The binder in this design run covers a patch of the bacteriocin immunity protein from Clostridium made up of the N-terminus and first helix, a loop near the middle of the sequence, and a helix near the C-terminus. The structures and binding effects described here are all computed, and nothing has been measured.

The target's sequence: MKYSKQSIEAIENTLKKLDTNHDRQLVDLLNEYNNKLCTGDNYRPLVSNLAEKISFYILKNDLKVPNEVRELIVTLRSLQSKVNLLSYIFSLGK

The starting antibody Fv: VH: EVQLVESGGGLVQPGGSLRLSCAASGFTFSYYYMHWVRQAPGKGLEWVASINTYDGKISYADSVKGRFTISADTSKNTAYLQMNSLRAEDTAVYYCARNEIFDPDDGPPEYLEYWGQGTLVTVSS VL: DIQMTQSPSSLSASVGDRVTITCRASQSVVYFVAWYQQKPGSAPSLLIYSTAKLQSGVPSRFSGSRSGTDFTLTISSLQPEDFATYYCQQIDDDDIATFGQGTKVEIK

Predicted starting complex, target first:
Amino acid sequence: MKYSKQSIEAIENTLKKLDTNHDRQLVDLLNEYNNKLCTGDNYRPLVSNLAEKISFYILKNDLKVPNEVRELIVTLRSLQSKVNLLSYIFSLGK
Amino acid sequence: EVQLVESGGGLVQPGGSLRLSCAASGFTFSYYYMHWVRQAPGKGLEWVASINTYDGKISYADSVKGRFTISADTSKNTAYLQMNSLRAEDTAVYYCARNEIFDPDDGPPEYLEYWGQGTLVTVSS
Amino acid sequence: DIQMTQSPSSLSASVGDRVTITCRASQSVVYFVAWYQQKPGSAPSLLIYSTAKLQSGVPSRFSGSRSGTDFTLTISSLQPEDFATYYCQQIDDDDIATFGQGTKVEIK
């Protein structure tokens, strides 16, 4: 669960720094995906989908988002890349 | 049929040494962490050590650091526990167990899926 | 180090009873817990992984859940084969595993 745990921690740290009244849509999105990540499955599609939705949120807000949101997407994309590489390495053609 | 077979247990005096083996079969050894977990008579489970058989990363419980050495030989599909400076509190059944290094569908597994039968180590004067 | 505090240490129950066992993690960074069953003279066997997922072949009367740092194993209707000792377990970011101290479920 190392990558799921790192993703959960990054999301929770970002949530601590968001203003719920100002960024309600993003707060709801992050809480939804944090709950899904706590199941411990579907990690790759969950991270990919979340990163896409955060990217859309950033564009919808004309790139005017807290720095923590930019840091989060960078972190999630880095974890996504690591997991994709590990999936390739340890895949048996599943 | 996954198999983990521990061997090398026995009676040893305090301060002595013993080497345990865990022979693995029925799976791709290099895709798994190998673990040693011990259980003193009438007591609970205590994790001892693990080795990532792919990259060689090793972790130890504080209670055994400096005295025990975990290793693996991928050509023999075998994990080892070299136990030195043995103490009475090291008396236990020693199990080997495995967990996957990575499963992208379920995330990295943090559970010991399969266990051997155990081998008894008795440290007694 | 993360500690897993398991309660109760033992309990007596009758066949058909609902049994609940709790593990409390010492730190909120624990998200995933495994549960093991051990019968006398045997190695432990995996029951539940990733907090709530049943291992293959495990009866549906077993379930797991999380509320904050509290992790719960529930047996909805205890069967004769369920009299055993149960352990919770987590693995941290340094690949260090920690077990709870165990819960012995005995025949009343």

Binder residues are marked heavy or light and numbered sequentially along each chain, without an antibody numbering scheme. At the start, the heavy chain gathers around target Phe90 and reaches target Met1, while the light chain lies against the first helix and the middle loop. Each trial mutates the parent sequence, meaning the best design so far, and is compared with it.

Do heavy Tyr54Arg, Phe102Pro and Asp105Phe confer improved recognition of the target? No, predicted recognition worsens. In the parent, heavy Tyr54 rests on target Phe90, heavy Phe102 lies against target Val83, Leu86, Ser87 and Phe90, and heavy Asp105 grazes target Asn42 and Tyr43. The variant cannot be placed reliably. Removing aromatic rings from a hydrophobic patch may be the cost, though no mutation is isolated.

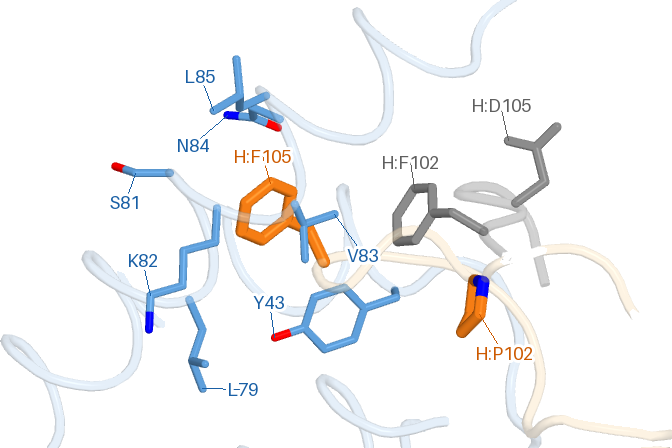
Heavy Asp105Phe and Phe102Pro are overlaid on the parent's pose near target Tyr43 and Val83, with old side chains gray, new ones orange and target residues blue. Dashes in these pictures mark polar contacts in a single prediction; the text follows the consensus of the predictions, so the two can differ.

Would light Phe32Leu tighten or loosen the grip on the target? Loosen it, by prediction. This CDR-L1 ring sits against target Met1, Ser4, Ile8, Cys38 and Gly40, spanning the first helix and the middle loop. With leucine, no dependable pose emerges. A smaller, branched side chain probably cannot cover that surface as a flat ring does.

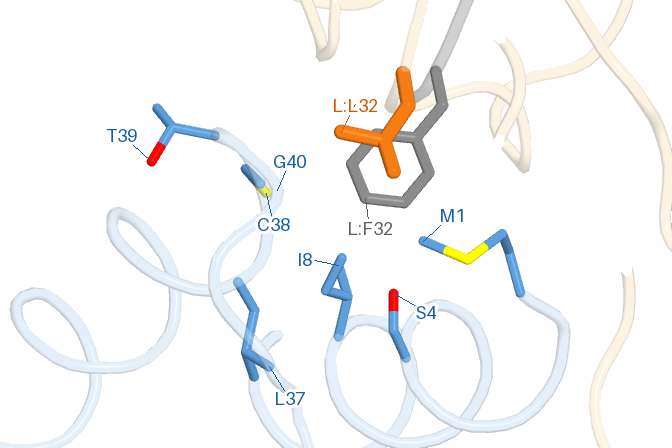
Light Phe32Leu is shown with target Met1, Ser4, Ile8, Cys38 and Gly40.

If we introduce heavy Pro108Val and Glu110Pro, should we expect the binder to improve? No, expect a decline. Both parent residues meet target Met1, heavy Pro108 through a backbone hydrogen bond and heavy Glu110 through packing. The variant's position on the target is uncertain. Proline restricts the backbone, so relocating one within CDR-H3 may reshape the loop.

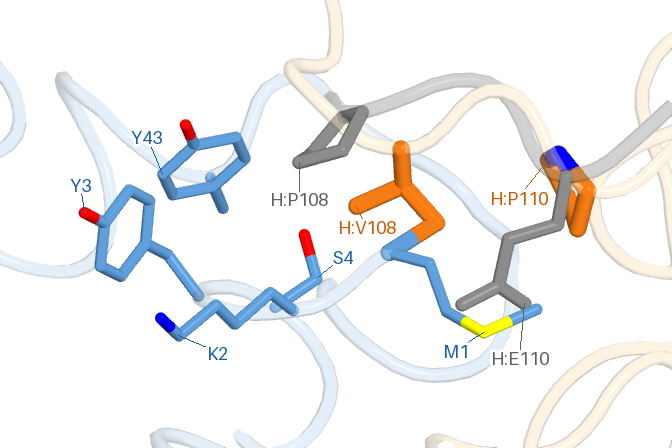
Heavy Glu110Pro and Pro108Val appear beside target Met1, Lys2 and Tyr3.

What is the best estimate of whether heavy Ile58Thr and Glu110Asp strengthen, weaken or preserve binding? They strengthen it, by this estimate, and give a new parent sequence. Heavy position 58 has no lasting target contact before or after. Heavy Glu110 lay against target Met1, whereas the shorter aspartate meets target Lys2. Heavy Asp106 also gains packing and a salt bridge with that lysine, plus a backbone hydrogen bond with target Tyr3.

In exchange, heavy Phe102 leaves target Leu86, and heavy Pro108 loses its hydrogen bond to target Met1, with which light Phe32 also loses touch. Surrounding a positive lysine with acidic groups plausibly outweighs these losses, although neither mutation is tested alone.

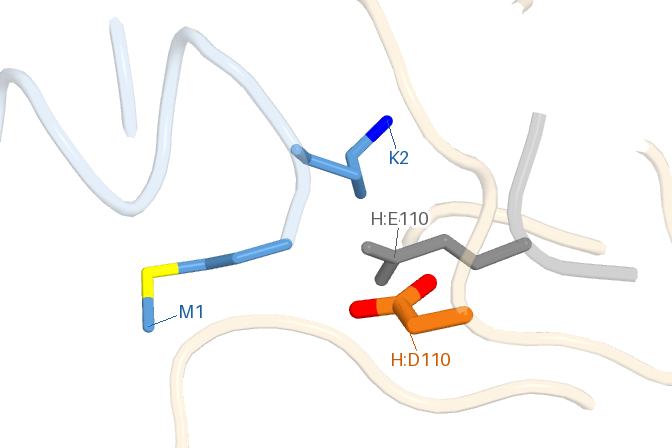
Heavy Glu110Asp is drawn with target Met1 and Lys2.

True or false: heavy Phe102Leu would boost the binder's affinity. False; predicted affinity goes down. The phenylalanine has no persistent target contact in this parent, yet the leucine variant finds no reliable pose. The contacts do not explain the decline.

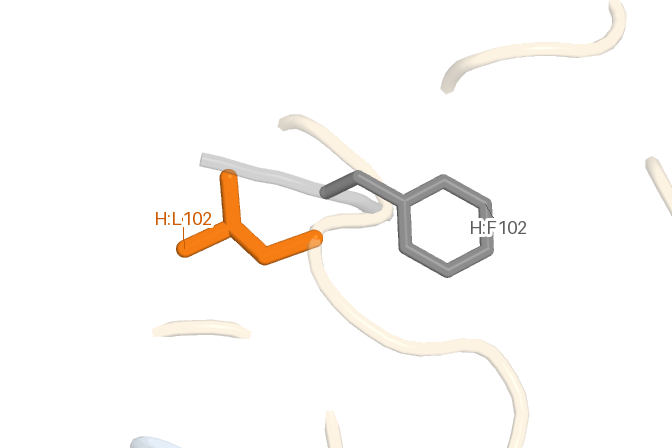
Heavy Phe102Leu is overlaid on the parent's pose, with no target residue near enough to draw.

Do heavy Pro108Asp and light Tyr31Ala improve recognition of the target? No, modelled recognition worsens. Light Tyr31 lies along target Lys5, Ile8 and Glu12 and hydrogen bonds to the glutamate, while alanine only brushes Ile8. Heavy position 108 trades target Met1 for Lys2 and keeps Tyr3. The binder shifts, bringing heavy Tyr31 onto target Phe90 and Gly93 but breaking the salt bridge from heavy Asp106 to target Lys2. Either mutation could be responsible.

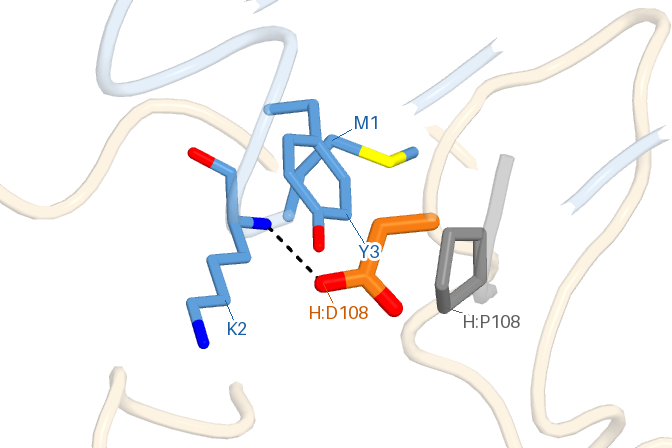
Heavy Pro108Asp appears with target Met1, Lys2 and Tyr3, the parent overlaid on the new pose.

Would heavy Glu100Pro and Phe102Leu, together with light Val29Asn, tighten or loosen the grip? Tighten it, the prediction says, so all three join the parent sequence. Heavy Leu102 settles against target Leu86, a good hydrophobic match, where the phenylalanine had no stable contact. Heavy position 100 still makes no steady contact, and light position 29 still only skims target Lys5. Since heavy Phe102Leu fared worse alone, its companions evidently matter. Perhaps the proline shapes CDR-H3 so that the leucine can reach.

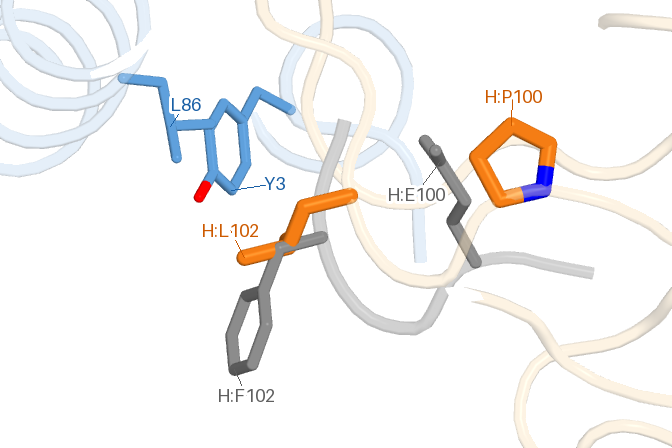
Heavy Phe102Leu and Glu100Pro are shown with target Tyr3 and Leu86.

If we introduce light Tyr31Arg and Ile91Val, should we expect improvement? No, expect a steep decline. Light Tyr31 now rests on target Lys5, Ile8 and Cys38 and hydrogen bonds to Glu12, while light Ile91 merely grazes target Lys5. The variant has no trustworthy pose. Arginine might seem suited to the glutamate, but it gives up the ring and brings positive charge near the lysine. That is the likelier cause, though the valine may contribute.

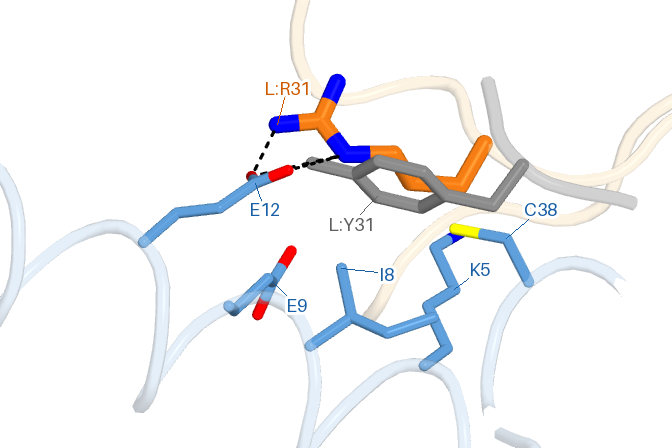
Light Tyr31Arg is drawn among target Lys5, Ile8, Glu9, Glu12 and Cys38.

Are heavy Leu102Ile and light Phe32Tyr estimated to strengthen, weaken or preserve binding? They weaken it, by this estimate. Heavy Ile102 keeps the contact with target Leu86, which heavy Pro104 now touches too. Light Tyr32 retains the phenylalanine's packing on target Lys2, Ser4, Lys5 and Ile8, adds Cys38, and hydrogen bonds to Ser4 and the backbone of Leu37. These gains do not account for the result. Burying a hydroxyl costs it its water partners, and isoleucine branches closer to the backbone, so either might carry a hidden penalty.

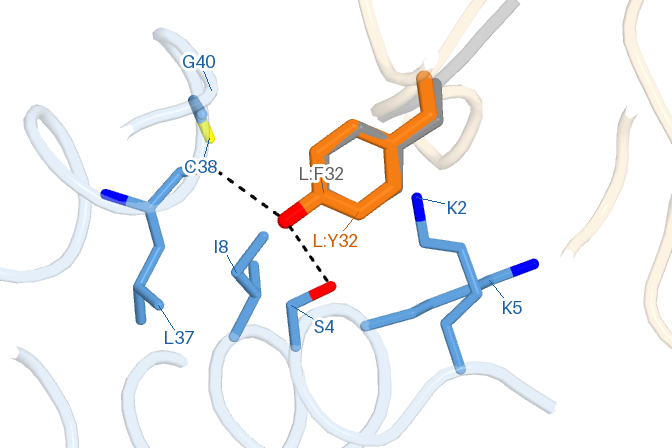
Light Phe32Tyr appears with target Lys2, Ser4, Lys5, Ile8, Leu37 and Cys38.

True or false: heavy Pro109Ser would raise affinity for the target. True, computed affinity goes up, and the serine is carried forward. Neither residue holds a contact with the target, so any explanation is indirect. Serine allows more backbone freedom, which may help its CDR-H3 neighbours settle against the target's N-terminus.

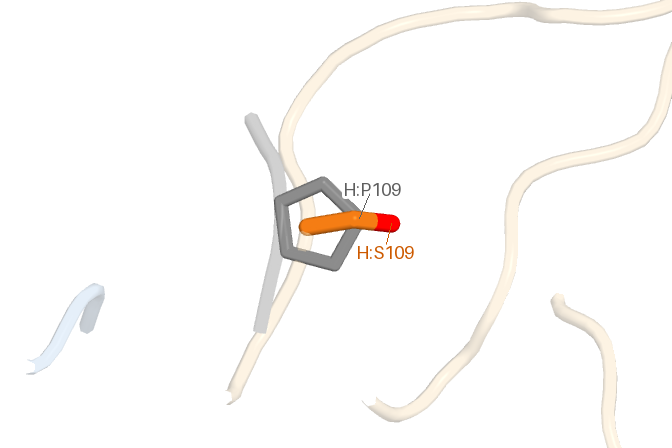
Heavy Pro109Ser is shown, with no target residue within drawing range.

Do heavy Tyr31Ser and Asn99Gln confer better recognition? Yes, predicted recognition improves, and both enter the parent sequence. Heavy Tyr31 in CDR-H1 began on target Phe90 but has no regular contact in this parent, and the serine has none either. The same holds for both residues at heavy position 99. Elsewhere, light Asp93 loses its packing against target Met1. Nothing in these contacts explains the gain or assigns it to one mutation.

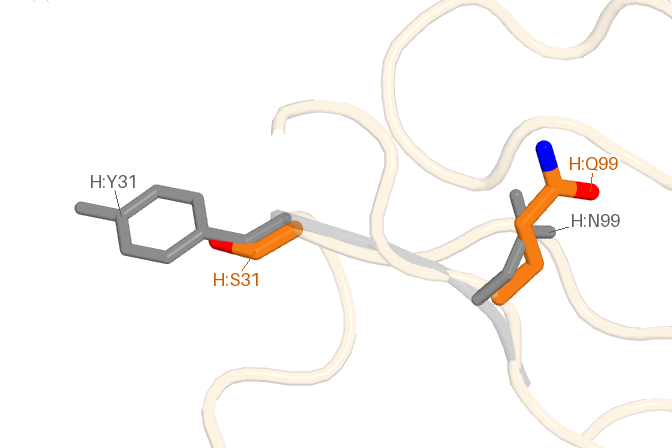
Heavy Tyr31Ser and Asn99Gln are drawn without target residues, as none lies close enough.

Would light Tyr31Ala alone tighten or loosen the grip? Loosen it, in the prediction. The tyrosine's hydrogen bond to target Glu12 disappears, and its packing on target Lys5, Ile8 and Cys38 dwindles to glancing contact. Light Arg66 moves against target Cys38, apparently without making up the loss. This isolates a mutation earlier tried in a pair and suggests that the first helix favors a ring with a hydrogen-bonding tip.

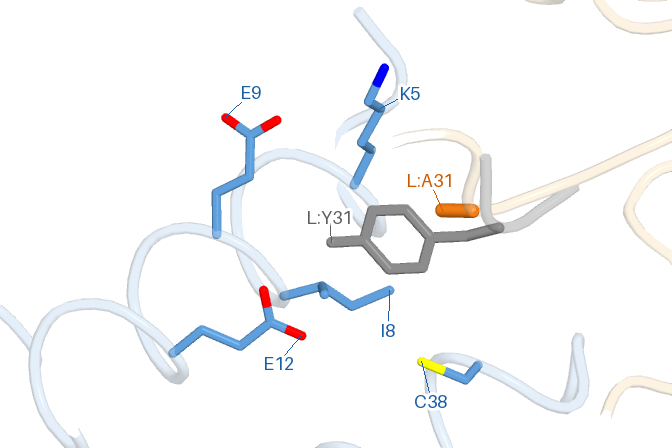
Light Tyr31Ala is shown facing target Lys5, Ile8, Glu12 and Cys38.

If we introduce heavy Asp106Arg, should we expect the binder to improve? No, expect a large decline. The aspartate forms a salt bridge with target Lys2, hydrogen bonds to the side chain and backbone of target Ser4, pairs its backbone with target Tyr3, and rests on target Tyr43. Arginine just brushes target Gly40 and Asn42. The binder moves, with heavy Tyr54 and Ile101 arriving on target Phe90 as heavy Pro104 and Pro108 lose their partners. A long positive side chain probably cannot occupy a site suited to a short negative one.

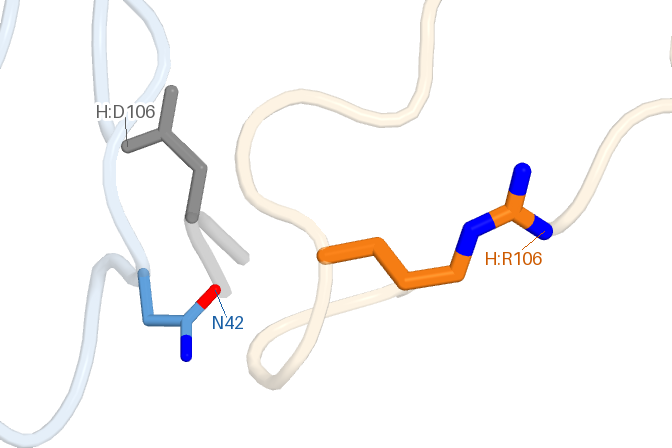
Heavy Asp106Arg appears near target Asn42, with the parent overlaid on the new pose.

By best estimate, do heavy Gly107Ala and light Ser50Leu strengthen, weaken or preserve binding? They are estimated to weaken it greatly. Light Ser50 hydrogen bonds to target Lys2, which a leucine side chain cannot do, and its replacement only grazes target Gly40. Heavy Gly107 lightly touches target Tyr3 and Leu86, whereas the alanine ends up by the middle loop. The pose changes, heavy Tyr54 meets target Ile89 and Phe90, and heavy Asp106 loses its salt bridge. Added bulk at either position may dislodge the hold on target Lys2.

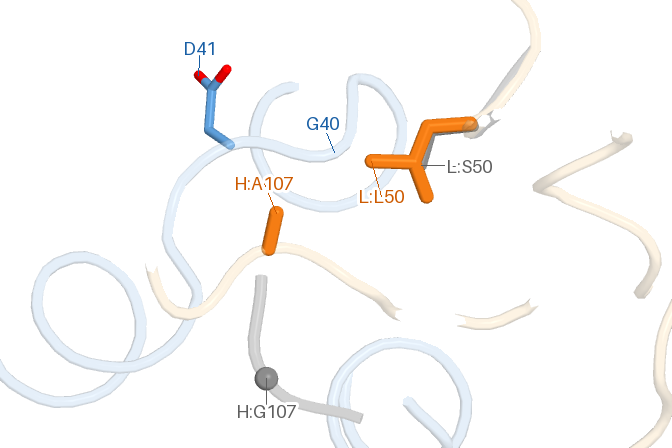
Heavy Gly107Ala and light Ser50Leu are drawn with target Gly40 and Asp41, the parent overlaid on the new pose.

True or false: heavy Pro104Leu and light Lys53His would boost affinity. False; modelled affinity falls. Heavy Leu104 keeps the proline's contact with target Phe90 and adds Ser87. Light Lys53 only skims the middle loop in this parent, while histidine sits against target Gly40 and hydrogen bonds to Asp41. The added contacts leave the decline unexplained, though losing proline's rigidity or lysine's charge could matter.

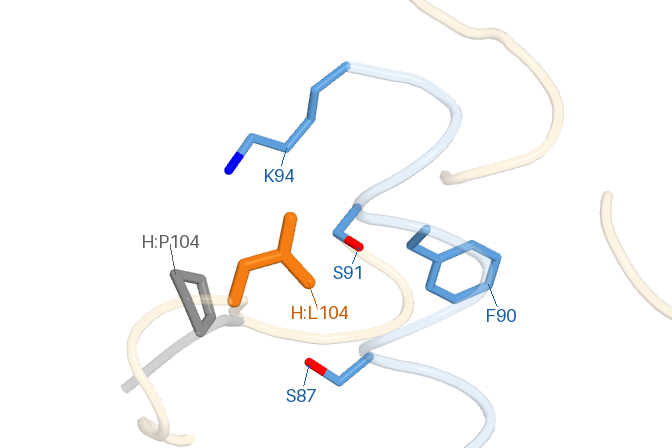
Heavy Pro104Leu appears with target Ser87 and Phe90, the parent overlaid on the new pose.

The best design overall is the parent sequence that followed heavy Tyr31Ser and Asn99Gln. It also carries heavy Ile58Thr, Glu100Pro, Phe102Leu, Pro109Ser and Glu110Asp, along with light Val29Asn. It is predicted to bind far better than the start, and its interface is modelled with confidence.

Its sequence: VH: EVQLVESGGGLVQPGGSLRLSCAASGFTFSSYYMHWVRQAPGKGLEWVASINTYDGKTSYADSVKGRFTISADTSKNTAYLQMNSLRAEDTAVYYCARQPILDPDDGPSDYLEYWGQGTLVTVSS VL: DIQMTQSPSSLSASVGDRVTITCRASQSNVYFVAWYQQKPGSAPSLLIYSTAKLQSGVPSRFSGSRSGTDFTLTISSLQPEDFATYYCQQIDDDDIATFGQGTKVEIK

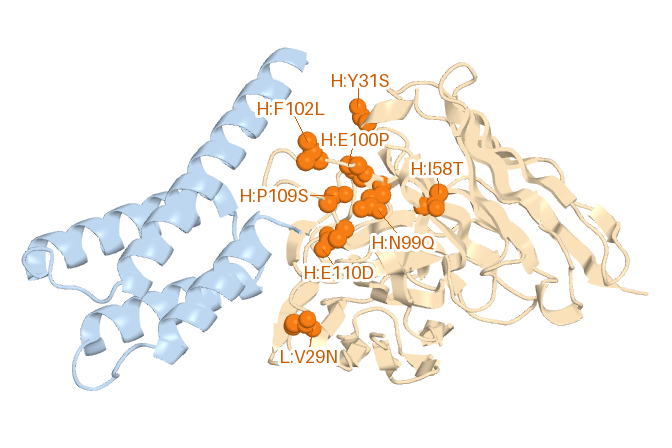
The final complex is shown with the target pale blue, the binder pale orange and the side chains that differ from the start as orange spheres.

The predictions favor, above all, short acidic and polar side chains around target Lys2. Heavy Asp106 and Asp110 form salt bridges with it and light Ser50 adds a hydrogen bond, while heavy Pro108 covers target Met1 and Tyr3. Along the first helix they favor aromatic rings, with light Phe32 against target Ser4 and Ile8 and light Tyr31 reaching target Glu12, supported by a salt bridge from light Asp93 to target Lys5. On the C-terminal helix, modest hydrophobic contacts appear to suffice: heavy Leu102, given its accompanying mutations, on target Leu86, and heavy Pro104 on target Phe90.

The predictions argue against reversing the charge at heavy 106, removing the ring at light 31 or 32, and enlarging heavy Gly107 and light Ser50 together. They also suggest that extra contacts are no guarantee of a better design, and that positions with no lasting target contact, such as heavy 109, are worth exploring.